The target was a putative histone-like DNA-binding protein from Bacteroidota.

Target sequence: MVNLKVNSRKNPQDNQAPELFYLRAIKKGLVDFERLAYLISNQSTVREPDCLAVLRALEHNMLDQLGQGHVVQLGSLGNFQVGVRSEGTATAEEQSPANVRSVHLNYRAGKRIKKALKSLDYTLITTQS

Starting minibinder: DDEEFEFDNVRDALLFLFAQELALFGPSKGSELIQQLFKLAEKVGNGESPEEVVEKFFNEFFS

All structures and effects described here were computed, not measured in experiments.

The first trial, E6R, replaced a glutamate on the binder's strand that formed a salt bridge with target R85 and lay against H104. Predicted binding was essentially unchanged. The arginine kept the H104 contact but lost the salt bridge, which suggested that this charge pair was dispensable. The starting design remained the parent.

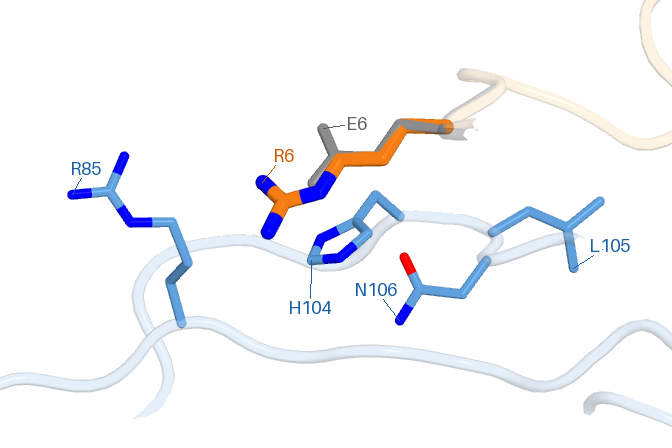
E6R beside target R85 and H104, with the old side chain in gray, the new one in orange and target residues in blue. These views use one predicted model apiece and draw its polar contacts as dashes; some don't hold up in repeat predictions, and the text doesn't count them.

E51Q removed a charge from the binder's third helix, where the glutamate only grazed target A57, H60 and N61. No real change in affinity was expected, and the parent stayed. Glutamine was just as peripheral.

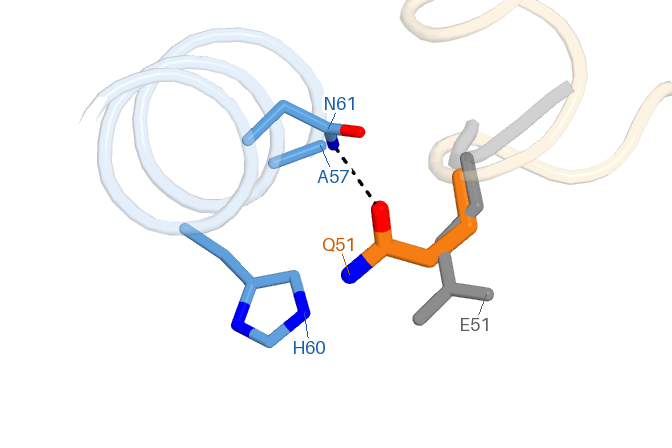
E51Q with target A57, H60 and N61.

L17A shortened a leucine in the first helix that rested against target L77, F80 and Y107. This variant was predicted to bind better and became the parent. Alanine still reached L77 and Y107, and binder Q20 now met target I113 and L117, although binder E3 lost its backbone hydrogen bond to A109. The smaller side chain probably let the helix settle differently against this hydrophobic patch.

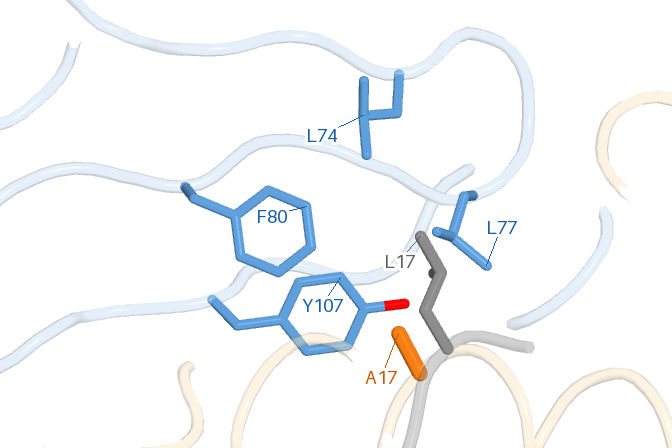
L17A among target L74, L77, F80 and Y107.

In the third helix, F61H replaced a phenylalanine lying against target Q73. The variant was predicted to bind about as well as the parent and was set aside. Histidine hardly reached Q73, so that contact seemed to contribute little.

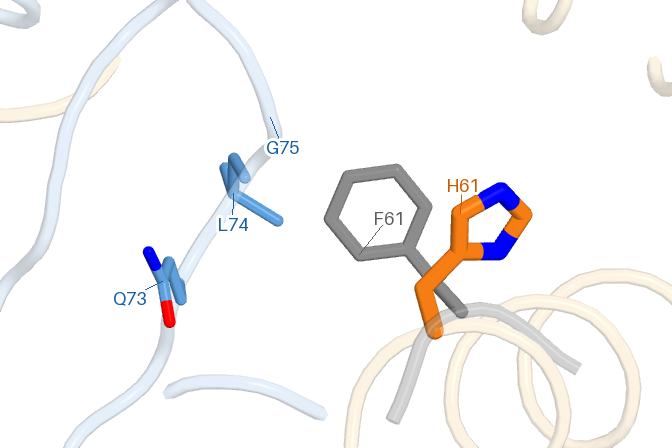
F61H near target Q73, L74 and G75.

The next trial paired E3F with L15A. Binder E3, in the N-terminal loop, had only brushed target Y107 and R108, while L15, in the first helix, touched D32 and F33. Together they were expected to enhance affinity, and both were carried forward. F3 restored the backbone hydrogen bond to target A109 and lay against K114, L117 and K118, while A15 kept the leucine's partners. Burying an aromatic ring against leucine and the aliphatic stems of lysines plausibly helped, but neither substitution was tested alone.

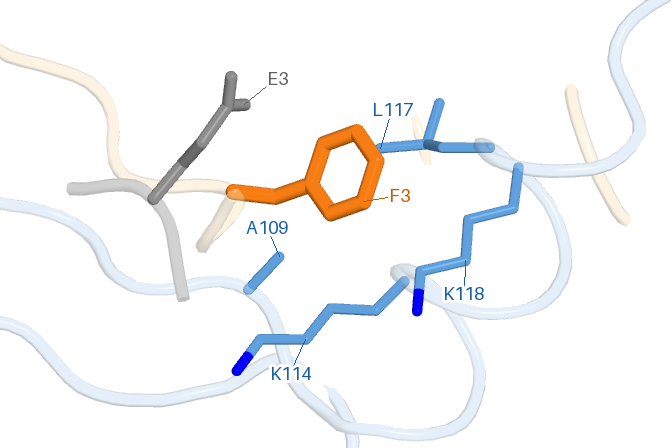
E3F with target A109, K114, L117 and K118.

P27L changed a proline that touched target Q43 from the loop after the binder's first helix. Predicted affinity held level, and the parent was retained. Leucine reached target I40 as well as Q43, without evident benefit.

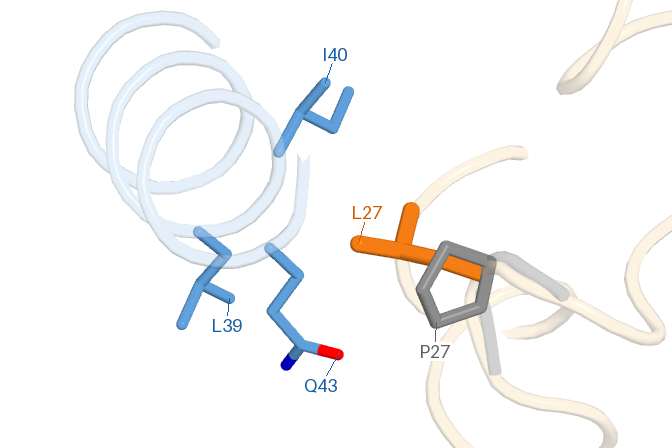
P27L near target L39, I40 and Q43.

L40M altered a leucine in the second helix that sat against target V54. It was expected to leave affinity much the same and was not kept. Methionine made the same contact, so either hydrophobic side chain seemed adequate.

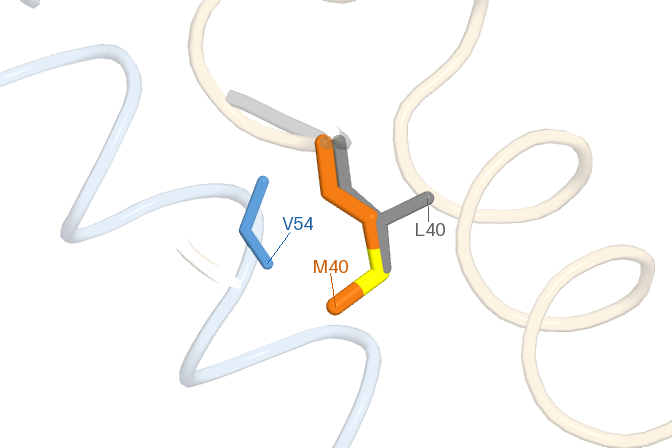
L40M beside target V54.

A17F, E21L, P27S and L33A were then made together. In the parent, A17 touched target L77, F80 and Y107; E21 touched L77 and formed a salt bridge with R112; P27 met Q43; and L33, in the second helix, met L74 and L77. The variant was predicted to bind far worse and was discarded. It could not be placed reliably on the target, so there were no new contacts to read. A bulky ring may have crowded position 17, where shrinking had helped, and alanine may have left a gap at 33, but no single substitution could be blamed.

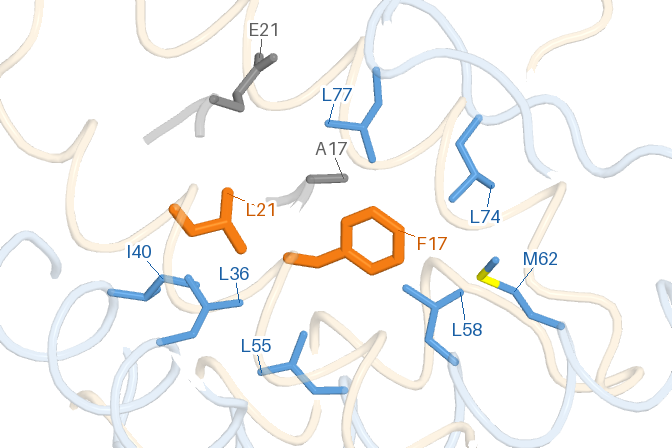
A17F and E21L laid onto the parent's pose, among target L36, I40, L55, L58, M62, L74 and L77.

Another trial combined F3W, E21L, L24P and L33E. Binder F3 lay against target K114, L117 and K118, E21 against L77 and R112, L24 against A116 and L117, and L33 against L74 and L77. The set was expected to reduce affinity, so the parent stood. W3 preserved the phenylalanine's contacts, and L21 traded the salt bridge for nonpolar contact with R112 and I113. P24 had no stable hold on the target, while E33 hydrogen-bonded to S76 and the L77 backbone but left L74. A proline within a helix and a charge beside leucines were both plausible culprits, though neither was isolated.

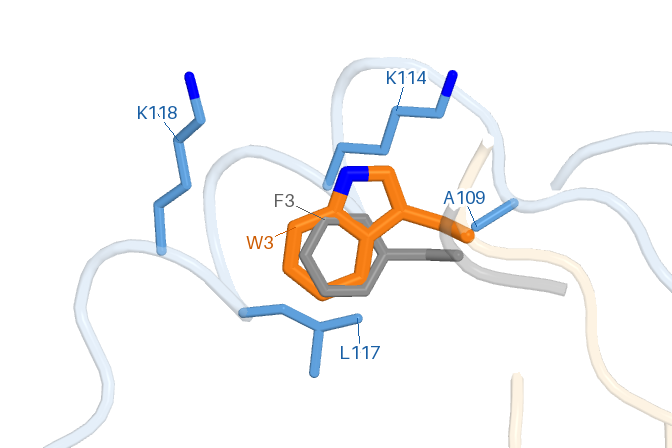
F3W with target A109, K114, L117 and K118.

F5E replaced a strand residue whose ring lay on target Y107 and whose backbone hydrogen-bonded to it. The prediction showed no appreciable change in binding, and the substitution was dropped. Glutamate lost the ring contact but kept the backbone bond, suggesting that strand pairing mattered more here than the side chain.

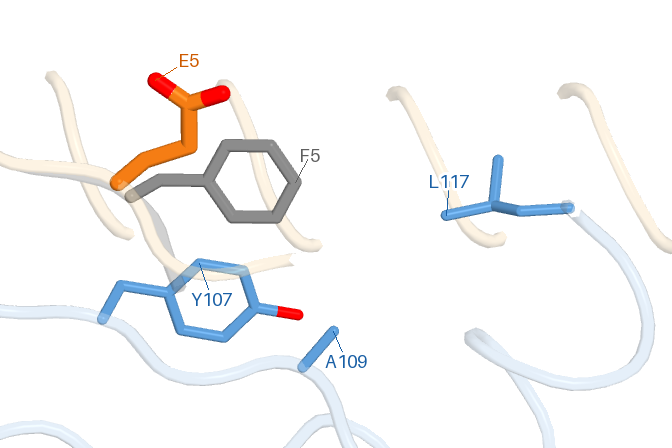
F5E near target Y107, A109 and L117.

R11E and E55K reversed charges in the first and third helices. Binder R11 touched target F33 and formed a salt bridge with E59, but sat close to the like-charged R56; E55 just skimmed N61. This variant was predicted to bind comparably and did not replace the parent. E11 now paired with R56 but lay near E59, apparently exchanging one attraction and repulsion for their mirror image. K55 stayed marginal.

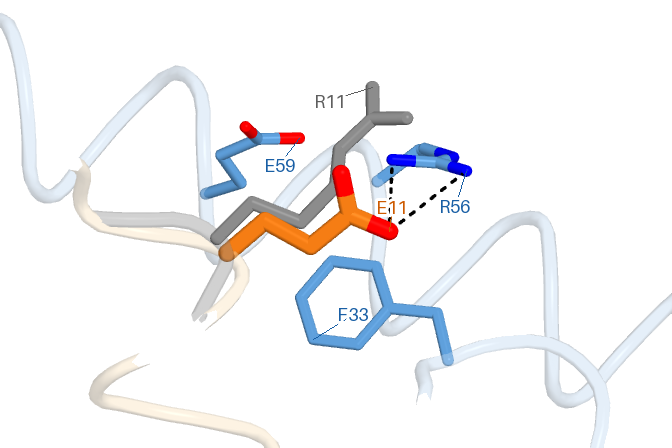
R11E with target F33, R56 and E59.

V44I and F61I came next. Binder V44, in the second helix, touched target D50, and F61 in this parent rested on L74. The pair was predicted to bind worse and was not adopted. I44 added contact with target V54, whereas I61 was only loosely near Q73 and L74. Losing the ring may have cost something, but histidine had been tolerated there in an earlier parent, so the contacts did not settle the cause.

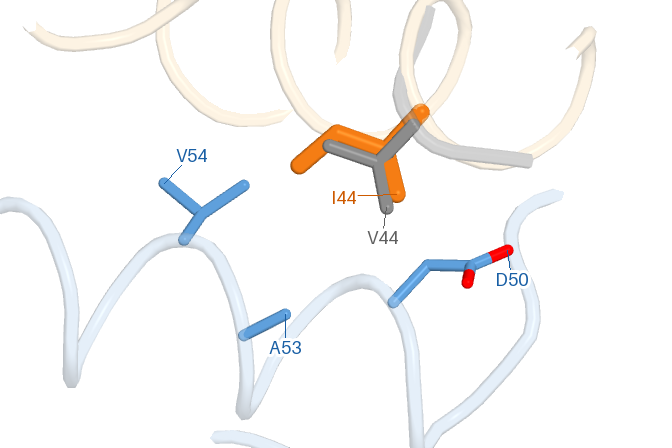
V44I near target D50, A53 and V54.

L37F enlarged a second-helix leucine that touched target L55. Expected affinity scarcely moved, and the parent was kept. The ring also reached target I40, C51 and V54, so the site seemed to have room for bulk without rewarding it.

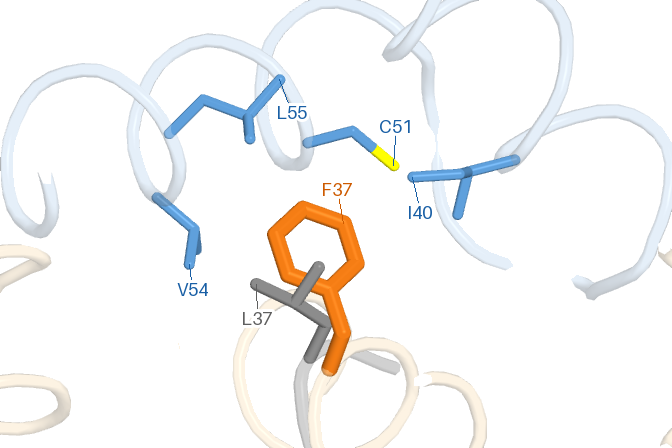
L37F among target I40, C51, V54 and L55.

E4D, F5Y, R11E and F38I were introduced together. On the binder's strand, E4 formed a salt bridge with target R108 and F5 paired with Y107. R11 lay by target F33, R56 and E59, and F38, in the second helix, touched I40 and S44. The combination was expected to enhance affinity and became the parent. D4 hydrogen-bonded to the backbones of target Y107 and A109 and formed a salt bridge with K114, while binder F3 moved from K114 and L117 to Q81, N106 and Y107. Y5 and I38 kept their predecessors' partners, and E11 again paired with R56. Better anchoring of the strand was a reasonable explanation, although the credit belonged to the whole set.

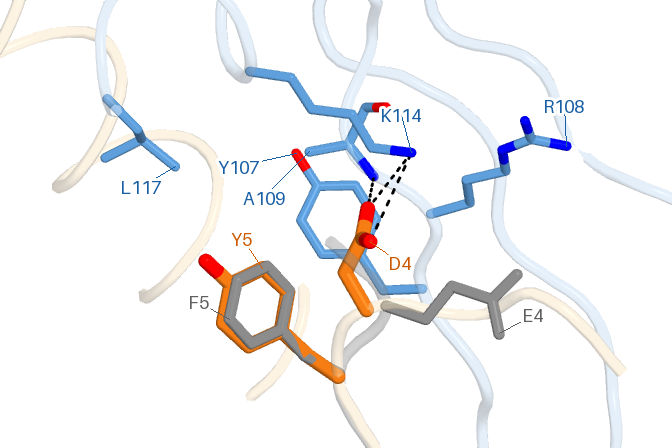
F5Y and E4D with target Y107, R108, A109, K114 and L117.

E42D shortened a second-helix glutamate that leaned on target V46. Binding was predicted to be similar, so the parent remained. Aspartate nearly lost touch with V46, but binder I38 picked up that contact and may have compensated.

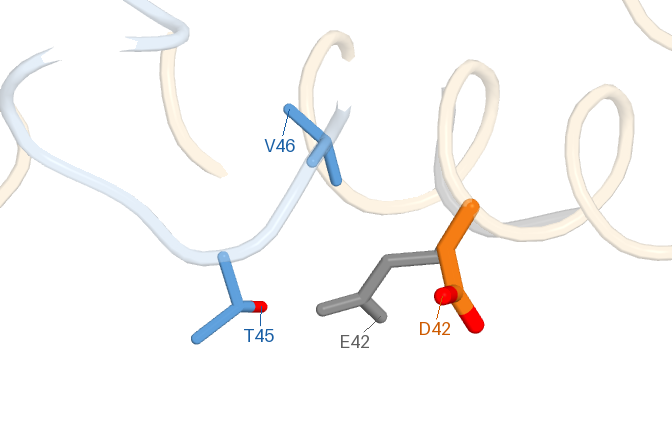
E42D beside target T45 and V46.

L33M replaced a second-helix leucine that, in this parent, touched only target L77. The variant was predicted to bind better and was carried forward. Methionine reached both L74 and L77. Binder F18 and I34 also gained contact with target L55 and I40, respectively, and binder E21 exchanged its R112 salt bridge for a hydrogen bond to S76. The longer, flexible side chain probably filled the hydrophobic site more fully, consistent with the poorer predictions for the combinations carrying alanine or glutamate there.

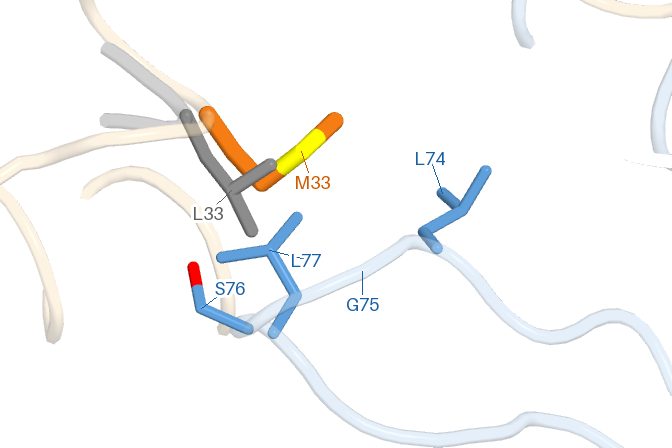
L33M with target L74, G75, S76 and L77.

That variant was the best overall and was predicted to bind far better than the start, with a confidently modelled interface. It carried E3F, E4D, F5Y, R11E, L15A, L17A, L33M and F38I.

Final sequence: DDFDYEFDNVEDALAFAFAQELALFGPSKGSEMIQQLIKLAEKVGNGESPEEVVEKFFNEFFS

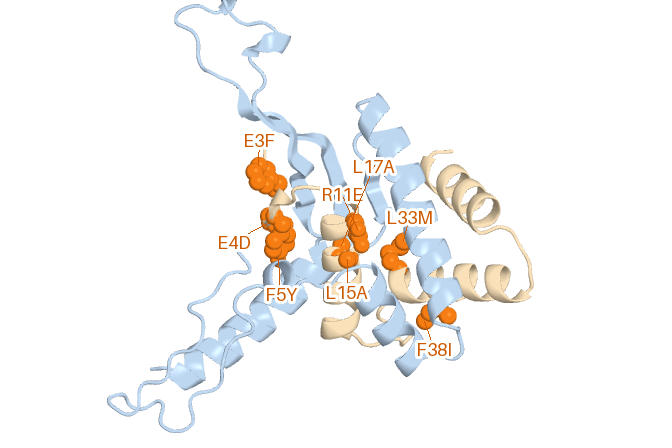
The final complex, with the target in pale blue, the binder in pale orange and side chains that differ from the start as orange spheres.

For this target, the predictions favored a broad hydrophobic face alongside a paired strand. Binder positions 4, 5 and 7 supplied backbone hydrogen bonds to target L105 and Y107, with aspartate at 4 also reaching A109 and K114. Nonpolar V10, L14 and F18 covered the surface around target F33, L36, L58 and M62, while L37, I38, V54 and F58 extended the contact across I40, V54, L58 and M62. Of these nonpolar positions, only 37 and 38 were varied, so the case for the rest lay in their contacts.

The clearest preferences were for a small side chain at binder position 17, facing target L77, F80 and Y107, and a long, flexible, nonpolar one at 33, facing L74 and L77. Charge changes at 6, 11, 51 and 55 made little predicted difference, as did extra bulk at 27 and 37. The predictions argued against bulk at 17, proline at 24, alanine or glutamate at 33, leucine at 21, and isoleucine at both 44 and 61, although each warning came from substitutions made in combination.